# Reshaping a nanobody against a DsrE family protein

A valine on one of the target's strands offers the starting nanobody both a backbone hydrogen bond and a nonpolar side chain. The target is a DsrE family protein from Pseudomonadota. All structures and binding effects described here are computed, not measured.

Target: MGTAKTLVVLGRHDHTEAMRVAAGLTIFGHAVRLILMGGPVADTPENAVQAESLELADVEPETTVPDQGLPYLDTAALAAALATAEAVISL

Starting nanobody: QVQLQESGGGLEQPGGSLRLSCATSGVQYSPLFGGWYRQAPGKQRELVATFMDEVPAKYADFVEGRFTISRDNAKNTVYLQMNGLRPEDTAVYYCHALFEYGDSFLMRSYWGQGTQVTVSS

The predicted pose of the binder on its target:
């Protein structure tokens, strides 16, 4: 009998969708890391909704962009997260 | 299924060069993410070099400009060119790649079996 798998949701192109998917997977019982890349998260109503969903799911996003007020991953930490994840969802 | 096979390791002298290859079979396209790791006896496996599509390659600090990661998408092969070899580079070198699984946006990690690099003192 397997246990819940640790997943990485990697937001490369669509931060809104990455946040939504991470929150949903966590609510369904997966262990999820959400990692946002490519730039700061835009200040939009859609992203505010997804940020609320993440808070409710107790998911703290991580970022590869410095100085965003989120936990920061340097190159080595990002590579380790991707290499050790059971699966990666790239959005 | 998907398999990764490293080659190109061997014995070299300090200052020498080796080119490692990581051939991929069982999939028709290049990975989204690829990288090289190494593990010396008694040490943890550590990142050497990595890349993603549309992002420049990233290297561990100890590389100090001596190694270059590249790929040939037509051959589904990832390379690590290693110049200026030092005894501390002695390790088993592993390639890692993420490929899409099935028809979903899920990706899985795959690892090769490793190739030994030995740099004499």
């Amino acid at each position: 009998m397997g246990t819940a798998k640790t997943l990485v949701v990697l937001g490369r192109h669509d931060h809104t969708e990455a946040m939504r998917v991470a929150a949903g997977l966590t609510i369904f019982g997966h262990a999820v890391r959400l990692i946002l890349m490519g730039g700061p998260v835009a200040d939009t109503p859609e992203n505010a909704v997804q940020a609320e969903s993440l808070e409710l799911a107790d998911v703290e996003p991580e970022t590869t962009v410095p100085d965003q007020g989120l936990p920061y991953l340097d190159t080595a930490a990002l590579a380790a997260a991707l290499a050790t994840a059971e699966a990666v969802i790239s959005l | 299924q998907v398999q990764l096979q490293e080659s190109g390791g061997g014995l070299e002298q300090p200052g020498g060069s080796l080119r490692l290859s990581c051939a991929t079979s069982g999939v028709q396209y290049s990975p989204l993410f690829g990288g090289w790791y190494r593990q010396a006896p008694g040490k943890q496996r550590e990142l050497v070099a990595t890349f993603m599509d549309e992002v420049p390659a990233k290297y561990a600090d100890f590389v100090e400009g001596r190694f270059t990661i590249s790929r040939d998408n037509a051959k589904n092969t990832v390379y690590l060119q290693m110049n200026g070899l030092r005894p501390e580079d002695t390790a088993v070198y592993y390639c890692h790649a993420l490929f899409e699984y099935g028809d979903s946006f899920l990706m899985r990690s795959y690892w090769g079996q490793g190739t030994q690099v030995t740099v004499s003192s």

Numbering is sequential along each chain, without an antibody scheme. Substitutions are always in the nanobody, and each variant is made from, and compared with, the best design so far.

## p.Leu32Val/p.Met52Phe/p.Leu106Lys

Leu32 in CDR1 grazes target Arg12 and Ser90, Met52 in CDR2 rests against target Met37 and Leu78, and Leu106 in CDR3 skims target residues 87–89. The predicted effect is strongly negative. No reliable complex emerges, so no single substitution can be blamed.

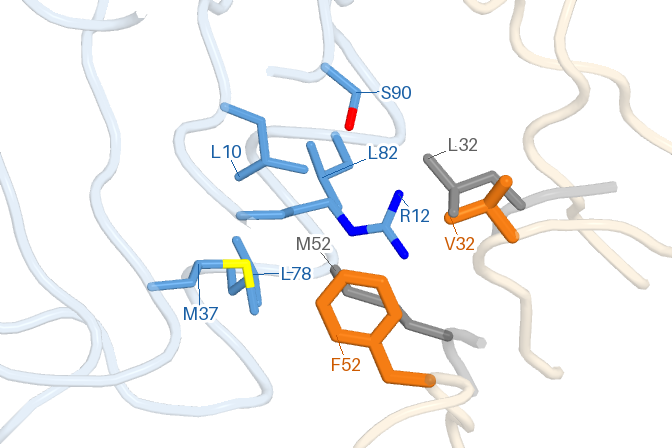
p.Met52Phe and p.Leu32Val near target Arg12, Met37 and Leu78, with old side chains gray, new ones orange and target residues blue. Each close-up shows one of several predicted models, with close polar atoms joined by dashes; the text goes by what most predictions agree on, which may be fewer bonds.

## p.Lys58Tyr

Lys58 in CDR2 lies against Thr75 on a target helix. Tyrosine is predicted to bind better and is kept. It retains that contact, probably offering a broader surface than flexible lysine. Nanobody Ser109 also gains a hydrogen bond to the target's Ala83 backbone.

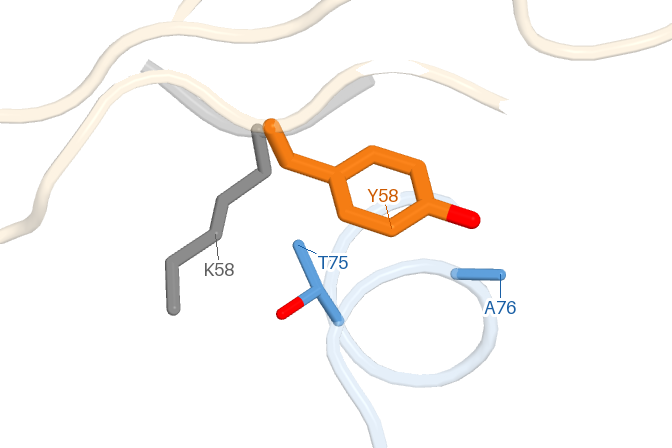
p.Lys58Tyr beside target Thr75 and Ala76.

## p.Phe99Ile/p.Glu100Lys/p.Phe105Val

Of these CDR3 residues, only Phe105 steadily touches the target, at Ile89. The calculation favors the trio, which is carried forward. Val105 keeps that contact, while the other two remain unengaged. Nanobody Asp53 gains a backbone hydrogen bond to target Arg12, and nanobody Arg108 loses its bond to target Glu86. Valine may suit pairing with a strand, but its contribution is not isolated.

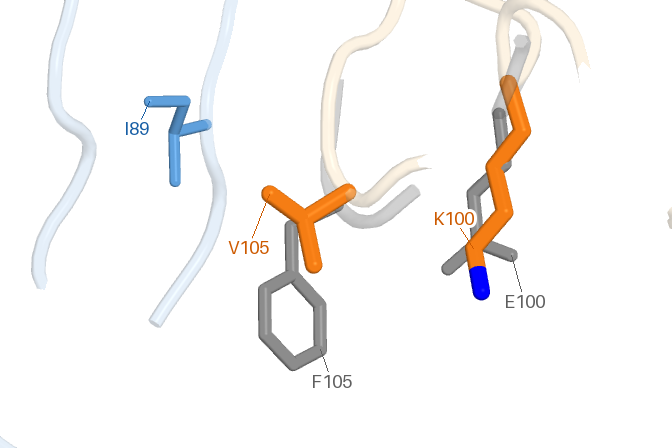
p.Phe105Val and p.Glu100Lys, with target Ile89.

## p.Val55Leu

Val55 in CDR2 has no lasting target contact. With leucine, predicted affinity is lower. The longer side chain brushes target Met37, perhaps too little to offset losing the bond between nanobody Asp53 and target Arg12.

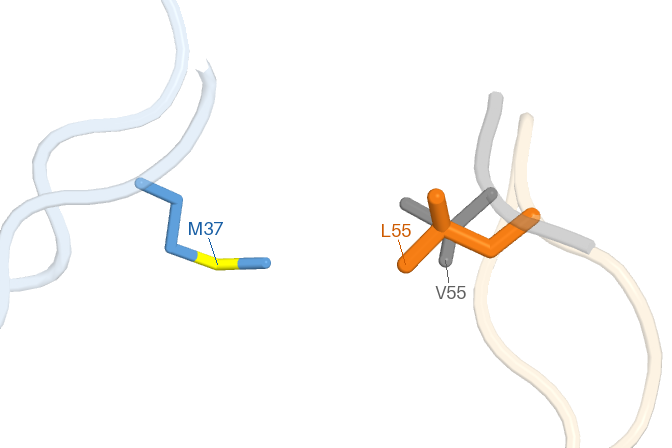
p.Val55Leu near target Met37.

## p.Met52Ile/p.Met107Ala/p.Ser109Asn

Met52 contacts target Met37. In CDR3, Met107 pairs backbones with target Val88 and leans on Val88 and Ser90, while Ser109 bonds to the target backbone at Leu82 and Ala83. The predicted effect is neutral, and the variant is set aside.

Ile52 still meets Met37, and Ala107 keeps only the backbone pairing. Asn109 extends its bonding to the target's Ala85 backbone and rests on Ala83. These gains and losses may cancel.

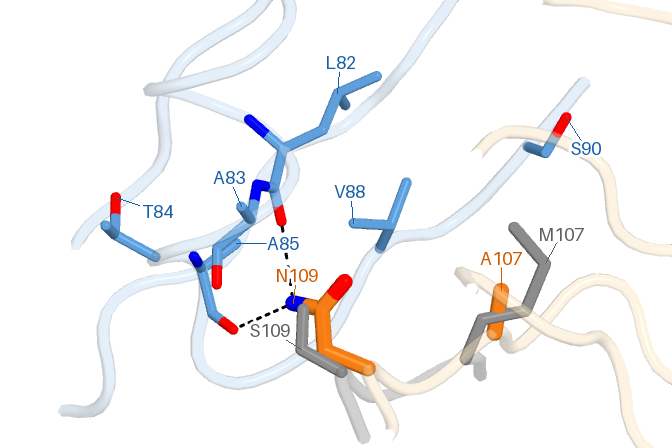
p.Ser109Asn and p.Met107Ala along target Leu82 to Ala85, Val88 and Ser90.

## p.Met52Ile/p.Met107Ala

Met52 and Met107, touching target Met37, Val88 and Ser90, now change without Ser109. This variant is predicted to bind worse. Ile52 shifts to target Leu78, Ala107 again loses the side-chain contacts, and Ser109 releases target Ala83. The previous variant differs only by Asn109, so asparagine appears to have compensated there.

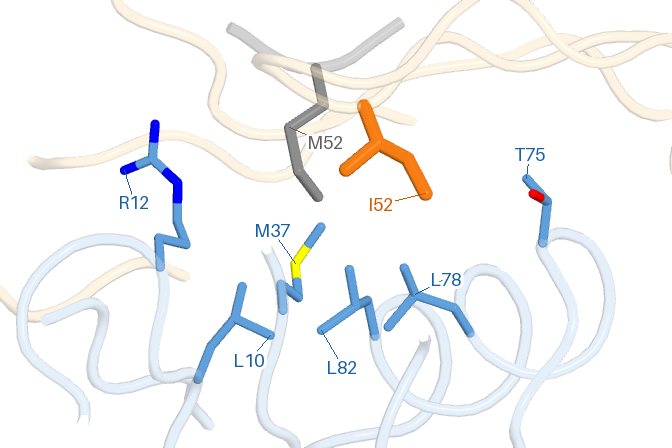
p.Met52Ile among target Met37, Leu78 and Leu82.

## p.Arg108Phe/p.Ser109Asn

Arg108 only grazes target Glu86, and Ser109 bonds to the target's Leu82 and Ala83 backbone. The pair is predicted to be helpful and joins the best design so far. Phe108 settles on target Ala87, and Asn109 again adds the Ala85 bond. Its longer amide probably suits the exposed backbone at the helix end, while the ring covers a small nonpolar patch.

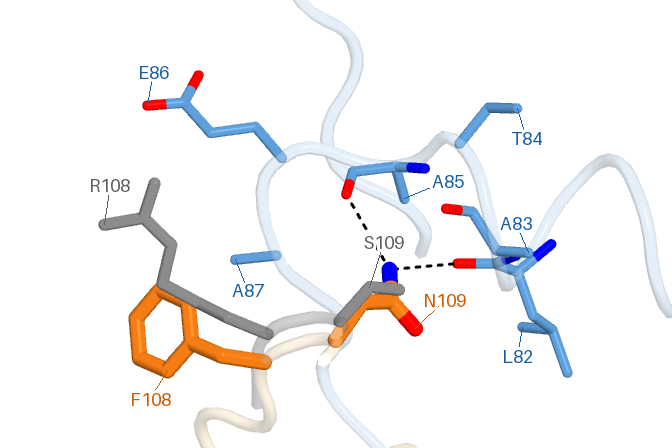
p.Ser109Asn and p.Arg108Phe along target Leu82 to Ala87.

## p.Leu106Ile

Leu106 sits against target Ile89. The swap is predicted to be harmless but no improvement, so leucine stays. Ile106 lightly touches target residues 87–89, and nanobody Met107 regains target Ser90. Either isomer seems to fit.

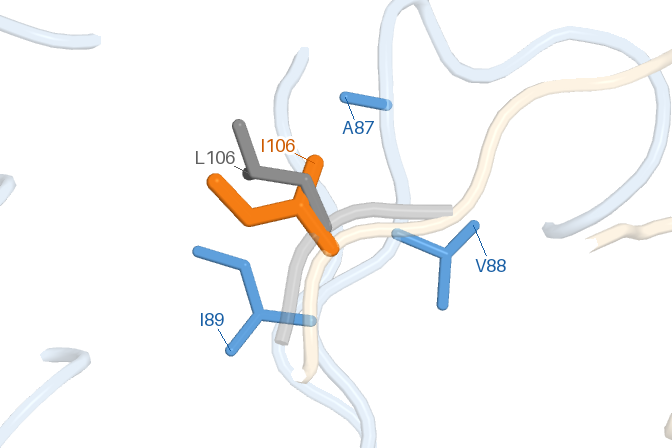
p.Leu106Ile beside target Ala87, Val88 and Ile89.

## p.Leu98Tyr

Leu98 in CDR3 presses against target Val88. Tyrosine is strongly disfavored by the calculation, which finds no dependable binding arrangement. A larger ring with a polar tip probably cannot fit this nonpolar spot.

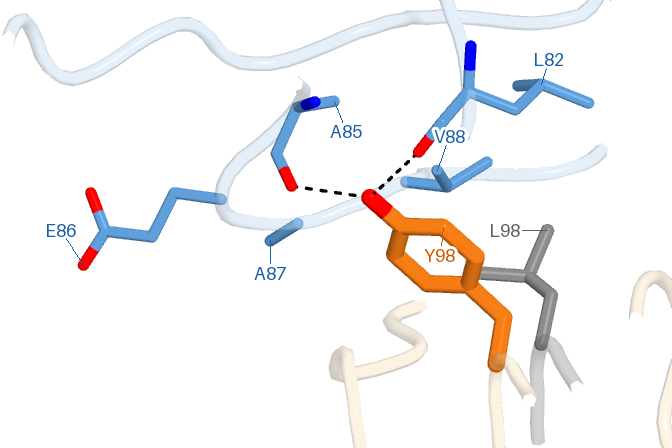
p.Leu98Tyr near target Leu82 and Ala85 to Val88.

## p.Met52Ile/p.Tyr101Gly/p.Met107Ala

Met52 touches target Met37 and Met107 holds target Val88, whereas Tyr101 in CDR3 has no stable partner. Predicted affinity is lower. Ile52 only skims target Leu78, Ala107 keeps just its backbone bond, and nanobody Leu32 leaves target Arg12. Nanobody Asp53 gains a salt bridge to Arg12, apparently insufficient compensation. Gly101, still without contacts, might also loosen the loop.

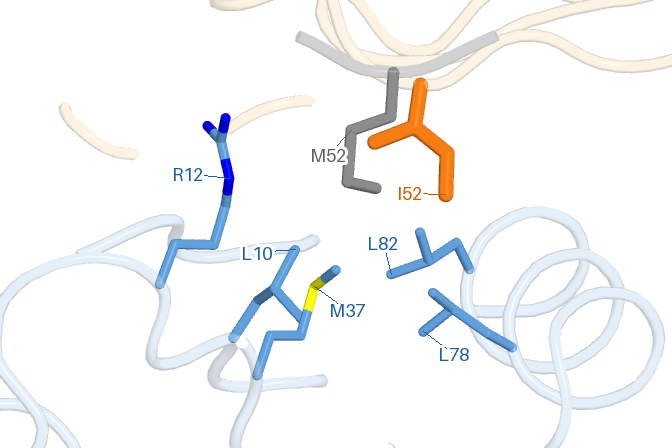
p.Met52Ile near target Arg12, Met37 and Leu78.

## p.Met52Ile

Met52, against target Met37, now changes alone. Predicted binding is essentially unchanged, and methionine stays. Isoleucine makes light contact with target Met37 and Leu78. The preceding setback therefore seems to require at least one of the other two substitutions.

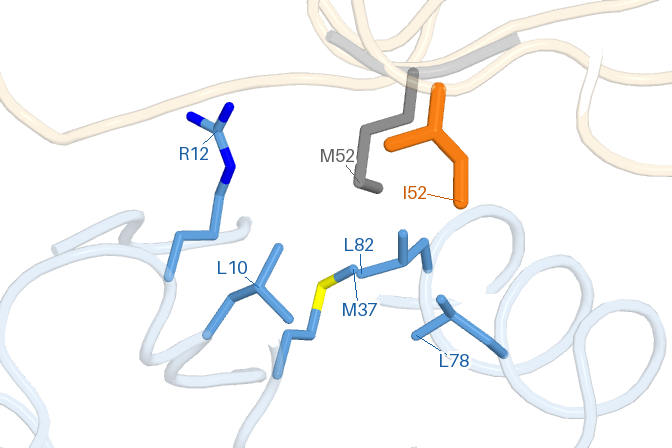
p.Met52Ile with target Met37, Leu78 and Leu82.

## p.Tyr58Ser/p.Leu106Ala/p.Phe108Leu

Tyr58, Leu106 and Phe108 cover target Thr75, Ile89 and Ala87, respectively. Shrinking all three is predicted to be harmful. Ser58 and Leu108 keep their partners, but Ala106 merely brushes target Val88. Less buried surface is a plausible shared cause.

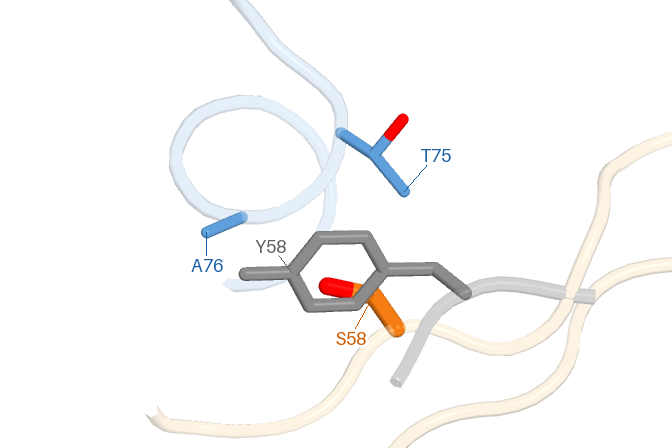
p.Tyr58Ser beside target Thr75 and Ala76.

## p.Phe33Leu/p.Val55Arg/p.Phe108Arg

Phe33 in CDR1 lies on target Ala79 and Leu82, Val55 now grazes target Met37, and Phe108 covers target Ala87. The predicted effect is negative. Leu33 keeps both partners, Arg55 skims target Met37 and Thr75, and Arg108 trades Ala87 for a bond to the target's Glu86 backbone. Losing the ring at 108 may matter, though it is not tested alone.

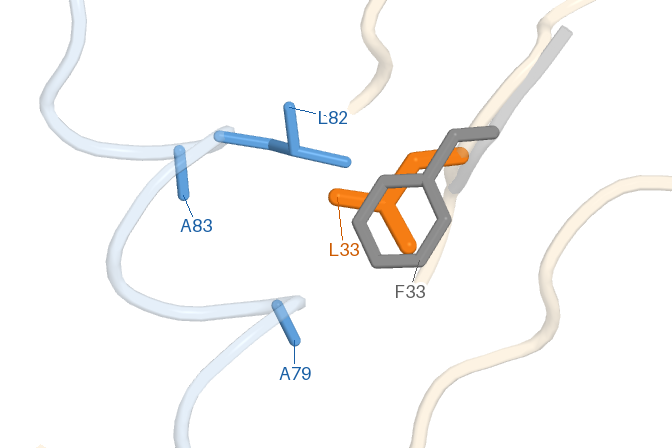
p.Phe33Leu near target Ala79, Leu82 and Ala83.

## p.Leu32Asp/p.Met107Val/p.Asn109Phe

Leu32 rests on target Arg12, Met107 pairs with target Val88, and Asn109 bonds to the target's helix end. The variant is predicted to bind far worse, with no trustworthy pose. Phenylalanine cannot make the amide's hydrogen bonds, one possible cause among three changes.

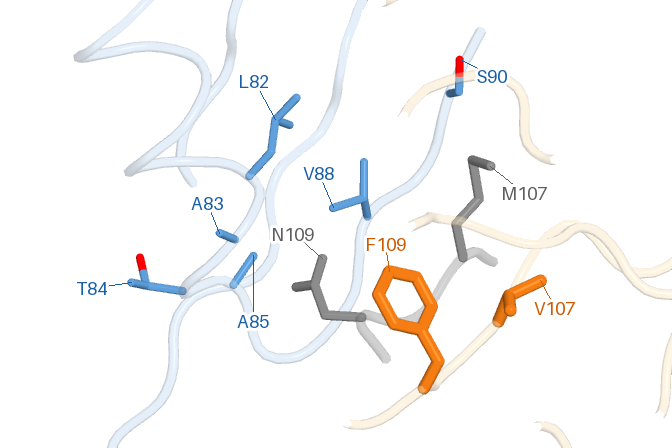
p.Asn109Phe and p.Met107Val laid onto the earlier design's pose, near target Leu82 to Ala85 and Val88.

## p.Tyr58Lys/p.Phe108Leu/p.Asn109Ile

Tyr58 contacts target Thr75, Phe108 target Ala87, and Asn109 the target backbone at Leu82, Ala83 and Ala85. Predicted affinity is much lower, and the complex cannot be modelled confidently. Lys58 and Leu108 each appear in earlier well-defined complexes, so suspicion falls on another nonpolar residue at 109.

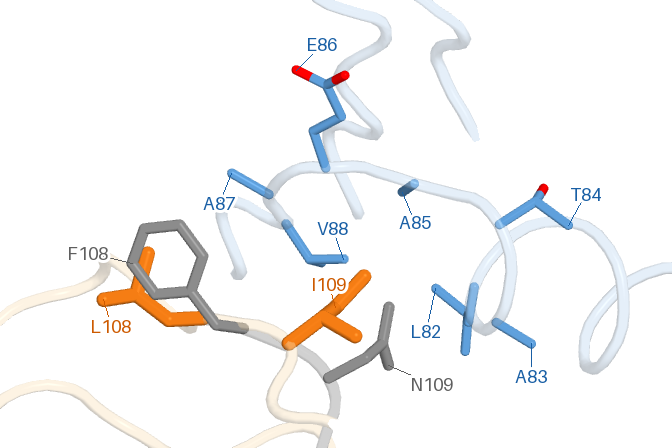
p.Asn109Ile and p.Phe108Leu along target Leu82 to Val88.

## p.Phe33Val/p.Leu106Ile/p.Met107Ala

Phe33 lies on target Ala79 and Leu82, Leu106 on target Ile89, and Met107 on target Val88. The calculation favors this combination, and all three are retained. Val33 only brushes Leu82, Ile106 skims target residues 87–89, and Ala107 preserves the backbone bond. These lighter contacts do not explain the gain. Ile106 alone made no predicted difference, and Ala107 also occurs in disfavored variants, so context probably matters.

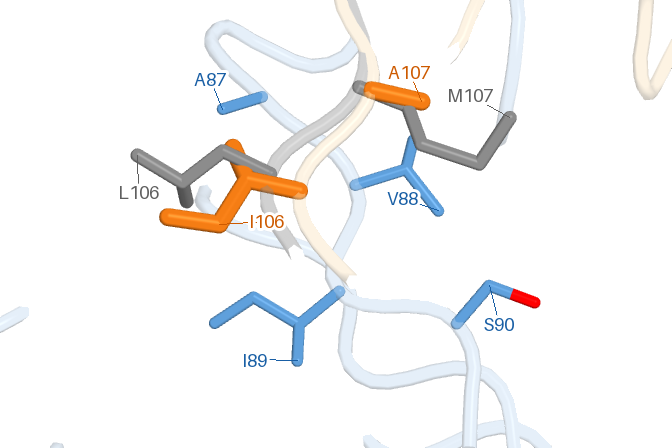
p.Met107Ala and p.Leu106Ile beside target Ala87 to Ser90.

## p.Glu54Gly

Glu54 in CDR2 forms a salt bridge with target Arg12. Its removal is predicted to be neutral, and glutamate stays. Glycine makes no lasting contact, suggesting that the bridge adds little net benefit.

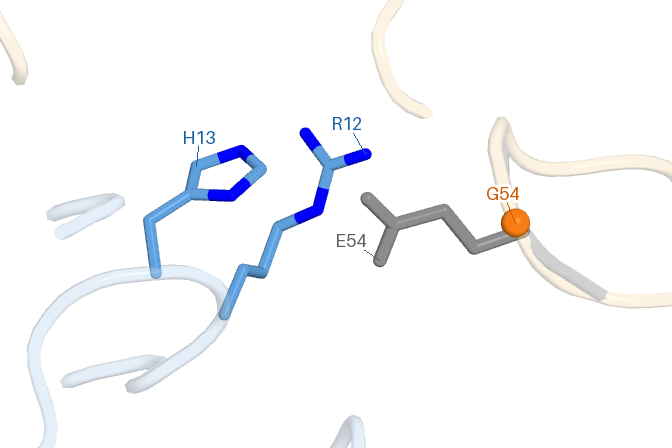
p.Glu54Gly near target Arg12 and His13.

## The resulting design

The overall best carries p.Phe33Val/p.Lys58Tyr/p.Phe99Ile/p.Glu100Lys/p.Phe105Val/p.Leu106Ile/p.Met107Ala/p.Arg108Phe/p.Ser109Asn. It is predicted to bind far better than the starting nanobody, with a confidently modelled interface.

Final nanobody: QVQLQESGGGLEQPGGSLRLSCATSGVQYSPLVGGWYRQAPGKQRELVATFMDEVPAYYADFVEGRFTISRDNAKNTVYLQMNGLRPEDTAVYYCHALIKYGDSVIAFNYWGQGTQVTVSS

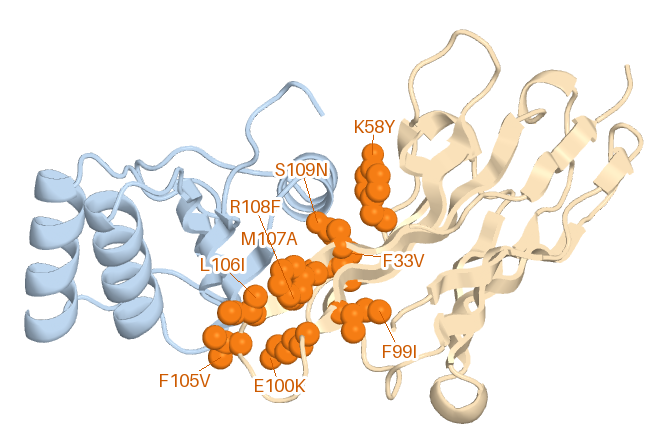
The final complex, with the target pale blue, the nanobody pale orange and side chains that differ from the start as orange spheres.

## What the predictions favor against this target

The predictions favor a CDR3 that pairs with the target's strand. Nanobody Val105 and Ala107 bond backbone to backbone with target Ser90 and Val88, so neither needs a large side chain. Nonpolar residues cover the surrounding surface: Val105 on target Ile89 and Leu91, Leu98 on target Val88, and Phe108 on target Ala87.

On the helical side, they favor asparagine at nanobody position 109, bonding to the target's Leu82, Ala83 and Ala85 backbone, and tyrosine at 58 over target Thr75 and Ala76. Nanobody His96 rests on target Ala83, and position 52 accepts methionine or isoleucine near target Leu78.

The calculations argue against tyrosine at 98, leucine at 55 and, less directly, nonpolar residues at 109 or shrinking 58, 106 and 108 together. Salt bridges to target Arg12 appear optional and are predicted to be no substitute for a good fit along the strand and helix.